The site on this target, a BED zinc finger, hAT family dimerization domain protein from Hibiscus syriacus, poses a mixed chemical problem. An exposed strand offers backbone hydrogen bonds, while the helices beside it scatter nonpolar side chains among lysines and arginines. A binder has to bury the former without stranding the charges of the latter.

The target sequence is MDVRKTVVVVEDVDVSRSALQWCLSNLLRYSDSLTLLHVFSATKSMSKRKARMLRLQGYQLALSFKKICNFNFFNTNIEMIVTVGDREGRKIVAMVRDIGASAFVVGLHHQSFLYK

The starting design, a 93-residue minibinder, is MSEPPSLHAEFRAPSLEKARRFSREIARSDPRARGAGVIENPDPDDPPGSANVLVMLPDDDDGRALFEEIKERAEASGLVFVEVVDDLAERAR

Co-folded model of the target and the binder:
């Protein structure tokens, strides 16, 4: 019914992994819904092979984040989504809205314009 | 230390919502699956709005049997089998 939904942005940096671990310890509850969201950029000039490769790499990255959840005994209601956008921050906000998440989490680093 | 080999099966759904529904069903209900996720399709040659589901299974006799079960369920739900993705681990490294 009123399942609380949280999105964690998945990036290939240690601060993103630490942000997930913090969420598992401090924010997430057993019955919560978690979405592991990765957004990659694709340009019109990008080859189909390159775009497919980025897609698969994002999927594998999300799987590695799911393993972190499993090690912390959170393995219920996990969704993995790899999506494409030309403006990653805008895509993230749109996805959070579509999912109906009450929170999203991103690891902060020197290019953290995504947190707005 | 090497992990056991995995089989990755890819299916195309006609919409993101159908892909998400199927992915959640597999991830929640089948403990033999090692993972399932949704990949929005950037390929302009694919139907607009389509998305793929990638399912990670053991690469052994049990995983191959599970693949056949999942393929039947996917096709019954309107998904189309695309391929087995053999080189995922190489590309992720």
């Amino acid at each position: 019914m009123d399942v609380r939904k949280t999105v964690v942005v998945v990036e290939d940096v240690d601060v993103s992994r630490s942000a997930l671990q913090w969420c598992l310890s401090n924010l997430l509850r057993y019955s919560d819904s978690l979405t592991l969201l990765h957004v990659f950029s694709a340009t019109k000039s990008m080859s189909k092979r390159k775009a497919r490769m980025l897609r698969l790499q994002g999927y594998q990255l999300a799987l590695s984040f799911k393993k972190i959840c499993n090690f912390n005994f959170f393995n219920t209601n996990i969704e993995m989504i790899v999506t494409v956008g030309d403006r990653e921050g805008r895509k993230i906000v749109a996805m959070v809205r579509d999912i109906g998440a009450s929170a999203f989490v991103v690891g902060l680093h020197h290019q953290s314009f995504l947190y707005k | 230390m090497s992990e056991p080999p995995s089989l990755h099966a890819e299916f195309r759904a006609p919409s993101l919502e159908k892909a998400r529904r199927f992915s959640r069903e597999i991830a929640r209900s089948d403990p033999r699956a090692r993972g399932a996720g949704v990949i929005e399709n950037p390929d302009p040659d694919d139907p607009p709005g389509s998305a793929n589901v990638l399912v990670m299974l053991p690469d052994d006799d049990d995983g191959r049997a599970l693949f056949e079960e999942i393929k039947e369920r996917a096709e019954a739900s309107g998904l189309v089998f695309v391929e087995v993705v053999d080189d995922l681990a190489e590309r992720a490294r």

Every structure and outcome here is computed, with no binding measured. Mutations always refer to the binder, whose second strand pairs through V38 and E40 with the backbone of target M80 and V82.

We begin with R24H/L54Q/E83Y. R24 and E83 form salt bridges with target E79 and R52, and L54 lies against target Y59. The variant is predicted to bind far less strongly than the start. The pose shifts, H24 loses contact, Q54 meets target L56 and Y59, and Y83 meets R52 and R55. Giving up charge pairs while putting an amide in a nonpolar spot may explain the loss.

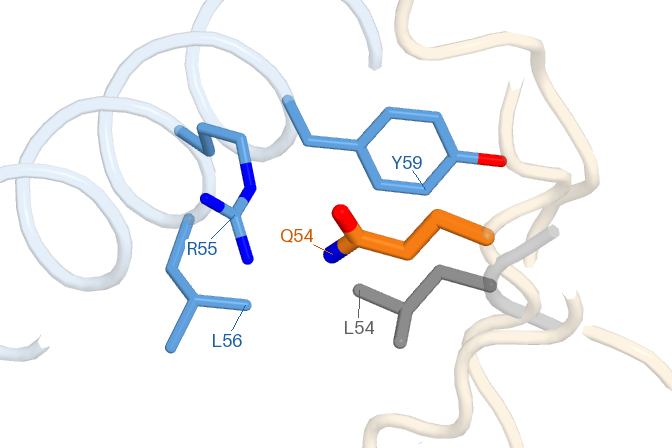
L54Q beside target R55, L56 and Y59, with the old side chain gray, the new one orange and target residues blue. Only one of the repeated predictions is pictured each time, with dashes for its possible hydrogen bonds; only those that persist from model to model count as bonds in the text.

In D45Y/L88E/R91K, D45 pairs with target K48, L88 rests on target L56 and Y59, and R91 sits near the like-charged target R52. Judged against the start, the modelled hold is looser. None of the new side chains keeps a steady contact, and a glutamate is probably a poor substitute for leucine on that nonpolar patch.

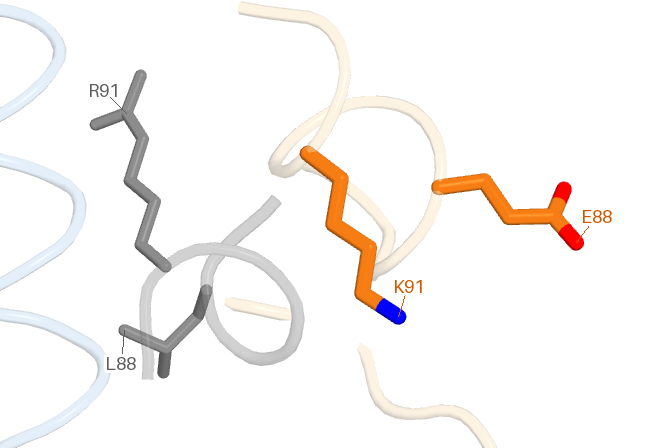
L88E and R91K, with the old binder laid onto the new pose and no target residue close enough to draw.

L16F/A27P changes a leucine touching target M95 and an alanine with no steady contact. Predicted affinity is roughly conserved, so the start remains our reference. F16 reaches target I81 as well as M95, while P27 stays clear of the target.

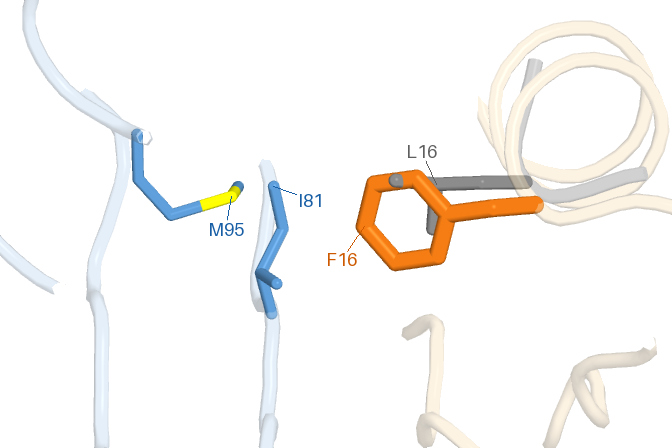
L16F with target I81 and M95.

E10K/R20A alters E10, which pairs with target R55, and R20, which pairs with target E79 and leans on I81. The variant is predicted to bind far less strongly. Its placement is too uncertain to read contacts from, but removing salt bridges and putting lysine near arginine are plausible causes.

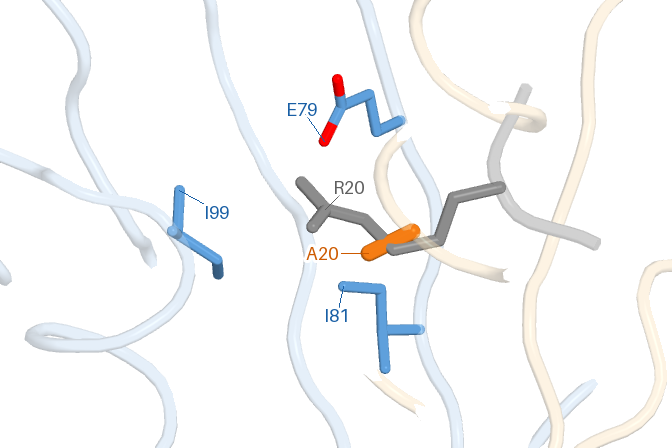
R20A with target E79, I81 and I99.

In R28W/E40I/D45N, R28 has no steady partner, E40 engages target T83 and K91, and D45 pairs with target K48. The computed hold is much looser than the start's. W28 finds target T76, and I40 keeps its backbone pairing while touching I81, T83 and M95, but N45 only grazes K48. The added nonpolar contact apparently cannot repay the lost lysine pairings.

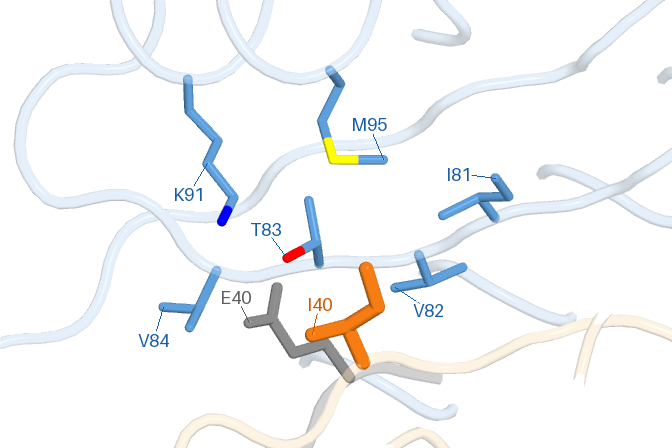
E40I with target I81, V82, T83, V84, K91 and M95.

L16F/G37A revisits the leucine on target M95 and changes a glycine that skims target Y59 and M80. Predicted affinity improves, making this the best design so far. F16 again spans I81 and M95, and the methyl of A37 settles against Y59 and M80. Since L16F was neutral alongside A27P, G37A looks influential, though neither is tested alone.

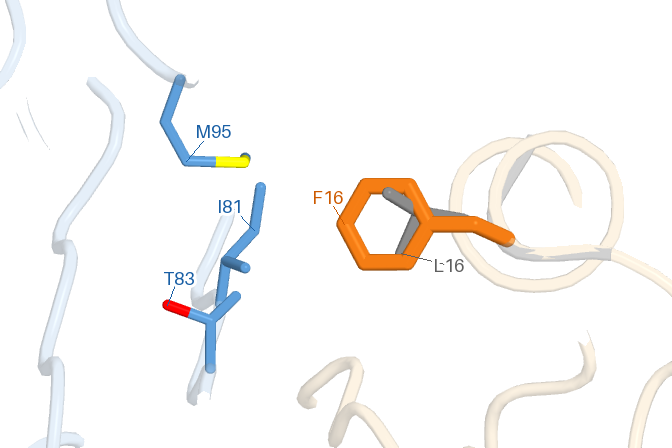
L16F with target I81, T83 and M95.

On that background comes P42V/A92L, where P42 touches target R55 and A92 has no steady contact. The variant is predicted to bind about as strongly as the best design so far and is not kept. V42 moves onto target V84 and L92 reaches Q60, with no evident net benefit.

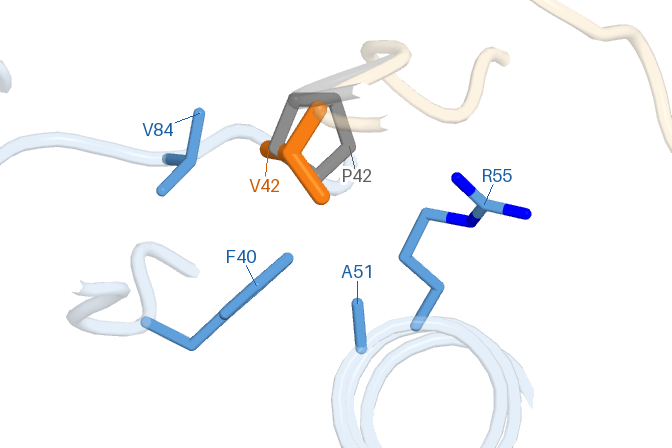
P42V with target F40, A51, R55 and V84.

In A27M/G35L/E83W/D87V, A27 is free, G35 skims target L63 and M80, and both acids pair with target R52. The modelled hold is far looser. L35 lies on target Y59 and M80 and W83 on R52, while M27 and V87 make only glancing contact. Taking those acids away from R52 is a likely cost.

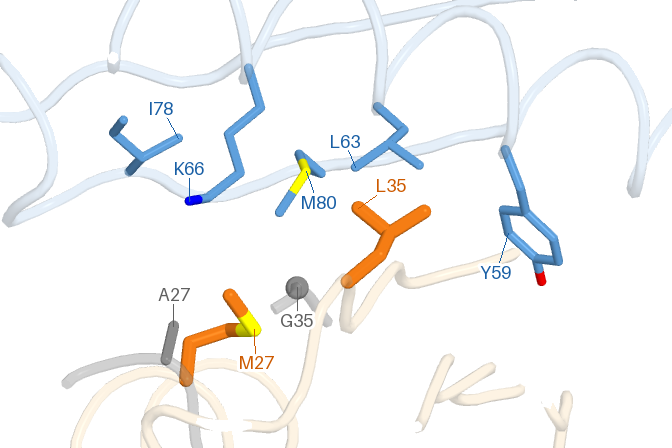
G35L and A27M with target Y59, L63, K66, I78 and M80.

F16I/V85E replaces the ring on target I81 and M95 and a valine on target L56. Predicted affinity is badly compromised. I16 hardly reaches M95, and E85 trades L56 for a salt bridge with R52, suggesting that the new charge pair cannot offset the lost packing.

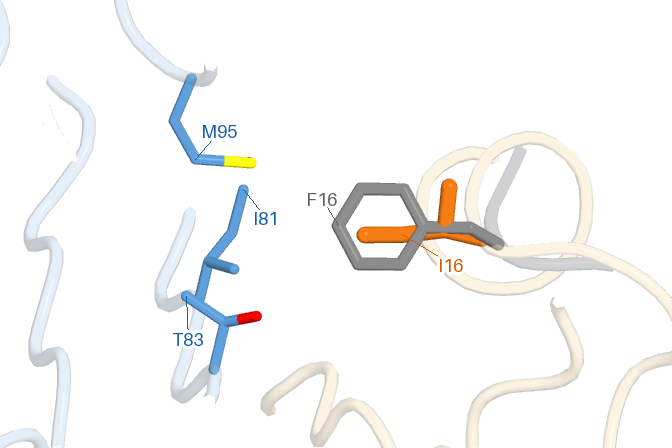
F16I with target I81, T83 and M95.

A27S/R28K/R34A/N41Q concerns the periphery: A27 and R28 have no steady partners, R34 brushes target L63 and K66, and N41 brushes target R55. The variant is expected to bind about as strongly as the best design so far and is set aside. Only A34 makes steady contact, with K66, so these positions seem tolerant.

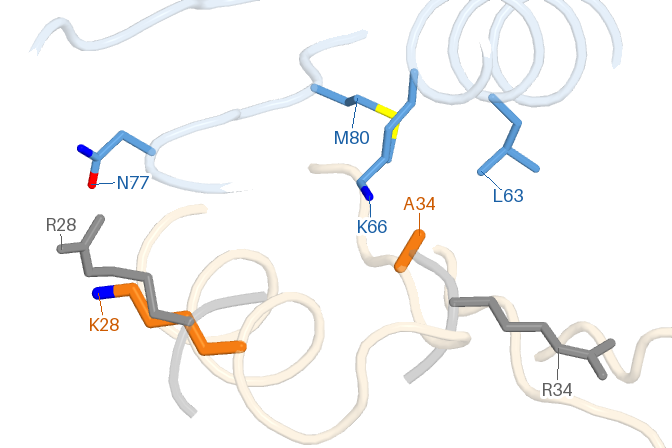
R34A and R28K with target L63, K66, N77 and M80.

In G35K/I39V/D43S/E83F, G35 skims target L63 and M80, I39 touches target R55 and V82, and D43 and E83 pair with target K48 and R52. The computed hold is much looser. K35 reaches target Y59 and L63, but the shorter V39 loses V82, and neither S43 nor F83 can form a salt bridge. A more positive binder probably suits this basic surface poorly.

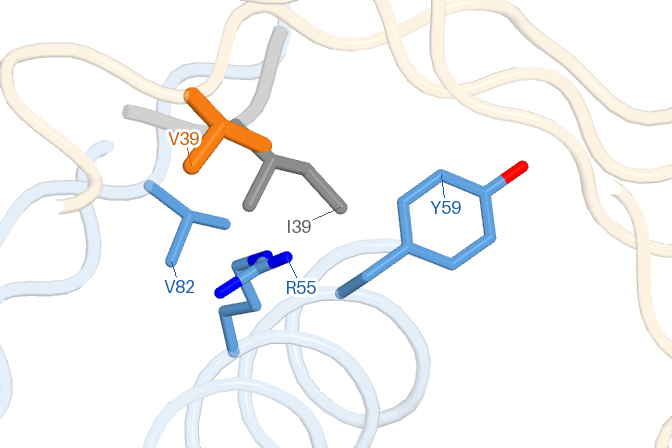
I39V with target R55, Y59 and V82.

R24I/N41L/R91L replaces R24, paired with target E79, N41, brushing target R55, and R91, near target R49. Predicted affinity is compromised. I24 rests on E79, L41 on target F40, R55 and V84, and L91 on target M53 and L56. These contacts look reasonable and do not explain the decline.

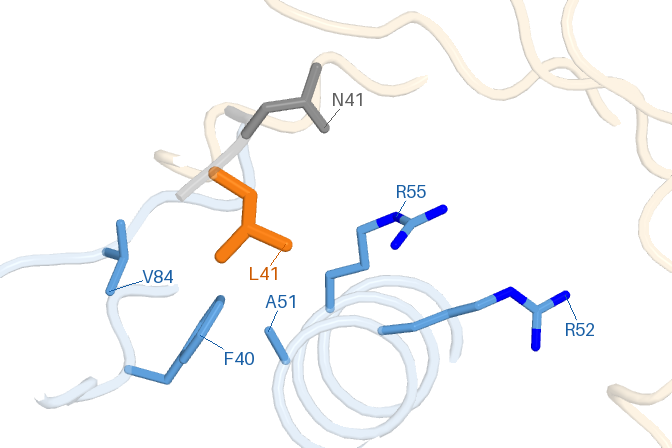
N41L with target F40, A51, R52, R55 and V84.

In I39L/N41Q/L88A, I39 touches target R55 and V82, N41 brushes R55, and L88 covers target L56, Y59 and Q60. The variant is predicted to bind far less strongly. The pose shifts, L39 keeps only R55, Q41 meets V84, and A88 loses contact. As with L88E, uncovering the target helix is a likely culprit.

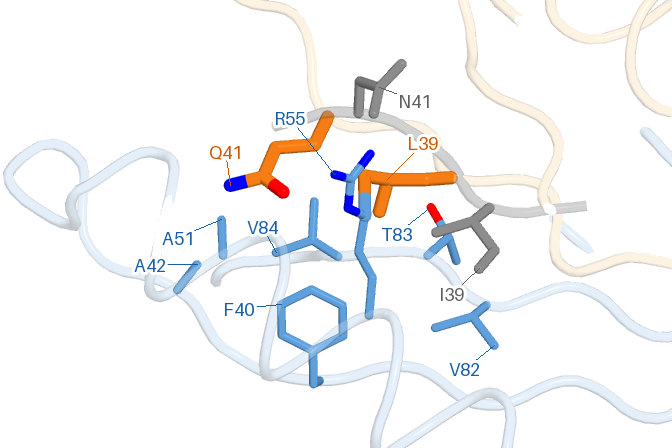
I39L and N41Q with target F40, A42, A51, R55, V82, T83 and V84.

R24L/P42V/V85I changes residues that meet target E79, R55 and L56, respectively. The modelled hold is firmer, and this becomes the best design so far. L24 lies against E79, V42 against target V84 and I85 against L56, while binder A92 now reaches target L56 and Q57. A closer fit along the helix may be responsible, and the R24 salt bridge appears dispensable.

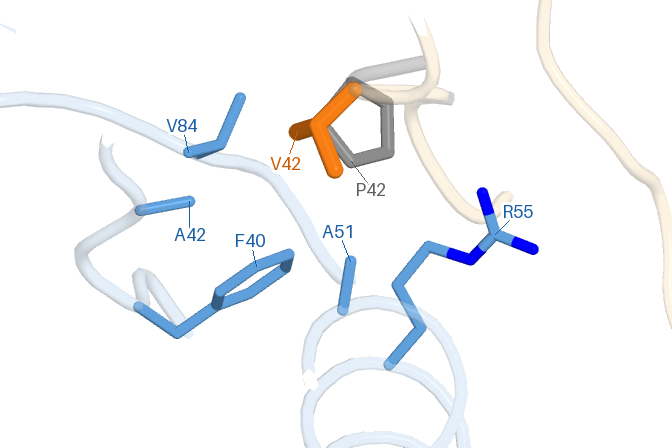
P42V with target F40, A42, A51, R55 and V84.

In E3D/H8M/M56L/R93V, E3 pairs with target K67, H8 hydrogen-bonds to target Y59, M56 rests on target L63, and R93 grazes target M53. Predicted affinity falls sharply. D3 keeps its salt bridge, but M8 touches Y59 without the hydrogen bond, the new leucine scarcely reaches L63, and V93 loses contact. Binder I85 and L88 also lose contacts, suggesting poorer seating on the helix.

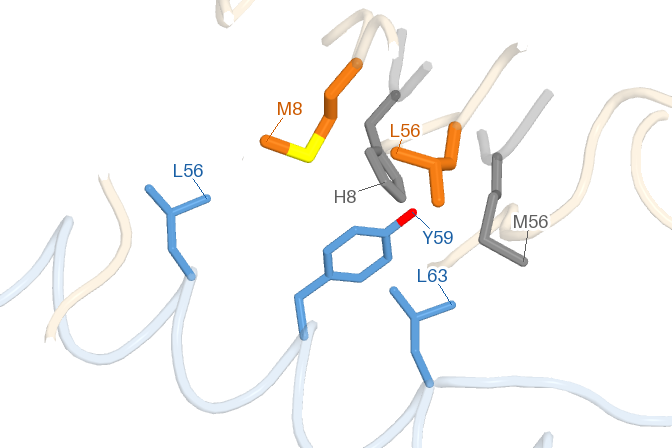
H8M and M56L with target L56, Y59 and L63.

N52D/A92L changes an asparagine with no steady partner and the alanine on target L56 and Q57. The variant is predicted to bind about as strongly as the best design so far and is not kept. D52 pairs with target R55, and L92 spreads across M53, L56, Q57 and Q60. Binder R12 now lies near R55, and that repulsion may offset the gains.

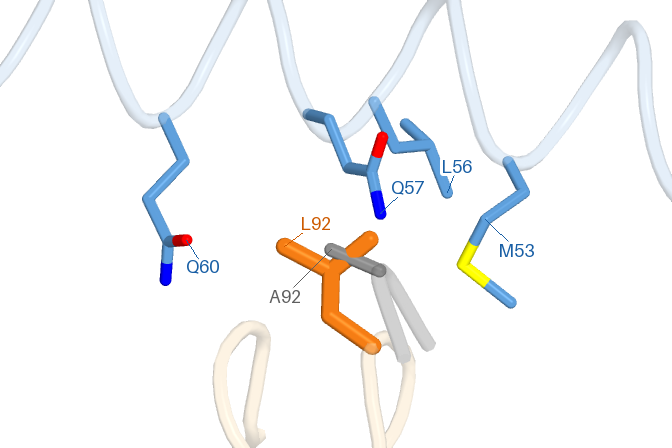
A92L with target M53, L56, Q57 and Q60.

I39L/N52D/L66A/A92L repeats those mutations while also changing I39, which touches target R55, Y59 and V82, and L66, which has no steady contact. The computed hold is firmer, so all are kept. D52 and L92 behave as before, L39 retains the isoleucine's partners and adds a backbone hydrogen bond with R55, and binder E10 pairs with R55. The difference from the previous variant points to I39L or L66A, although A66 makes no contact and I39L earlier accompanied a loss alongside L88A.

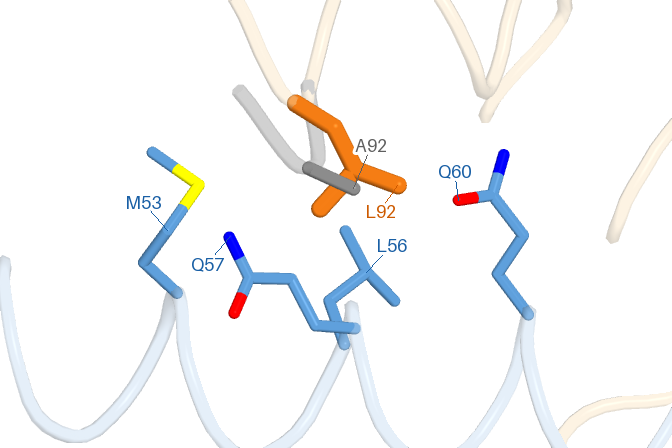
A92L with target M53, L56, Q57 and Q60.

This is the best design overall, carrying L16F/R24L/G37A/I39L/P42V/N52D/L66A/V85I/A92L. It has a confidently modelled interface and is predicted to bind far more strongly than the start.

Its sequence is MSEPPSLHAEFRAPSFEKARRFSLEIARSDPRARGAAVLENVDPDDPPGSADVLVMLPDDDDGRAAFEEIKERAEASGLVFVEVIDDLAERLR

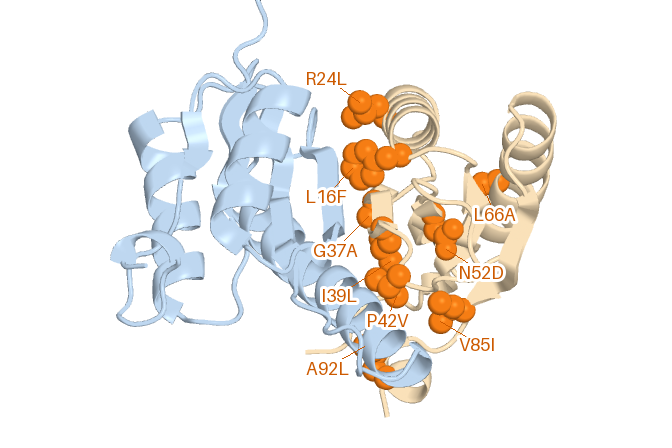
The final complex, with the target pale blue, the binder pale orange and side chains that differ from the start as orange spheres.

The predictions favor a binder that pairs its strand with target M80 and V82 and builds nonpolar contact on either side. That means phenylalanine at binder position 16 for target I81 and M95, alanine at 37 for Y59 and M80, leucine or isoleucine at 39 for R55, Y59 and V82, and valine at 42 for V84. Binder L54, M56, I85, L88 and L92 cover the target helix around L56, Y59 and L63, with H8 hydrogen-bonding to Y59.

Around this core, the predictions favor acids facing the target's positive charges: E10 and D52 for R55, E40 for K91, and D43 and D45 for K48. Binder R20 answers target E79. Mutations came in groups, so individual credit is uncertain, but the changes to avoid appear to be shrinking or charging the nonpolar core, swapping E83 for an aromatic residue, and stripping several salt bridges at once.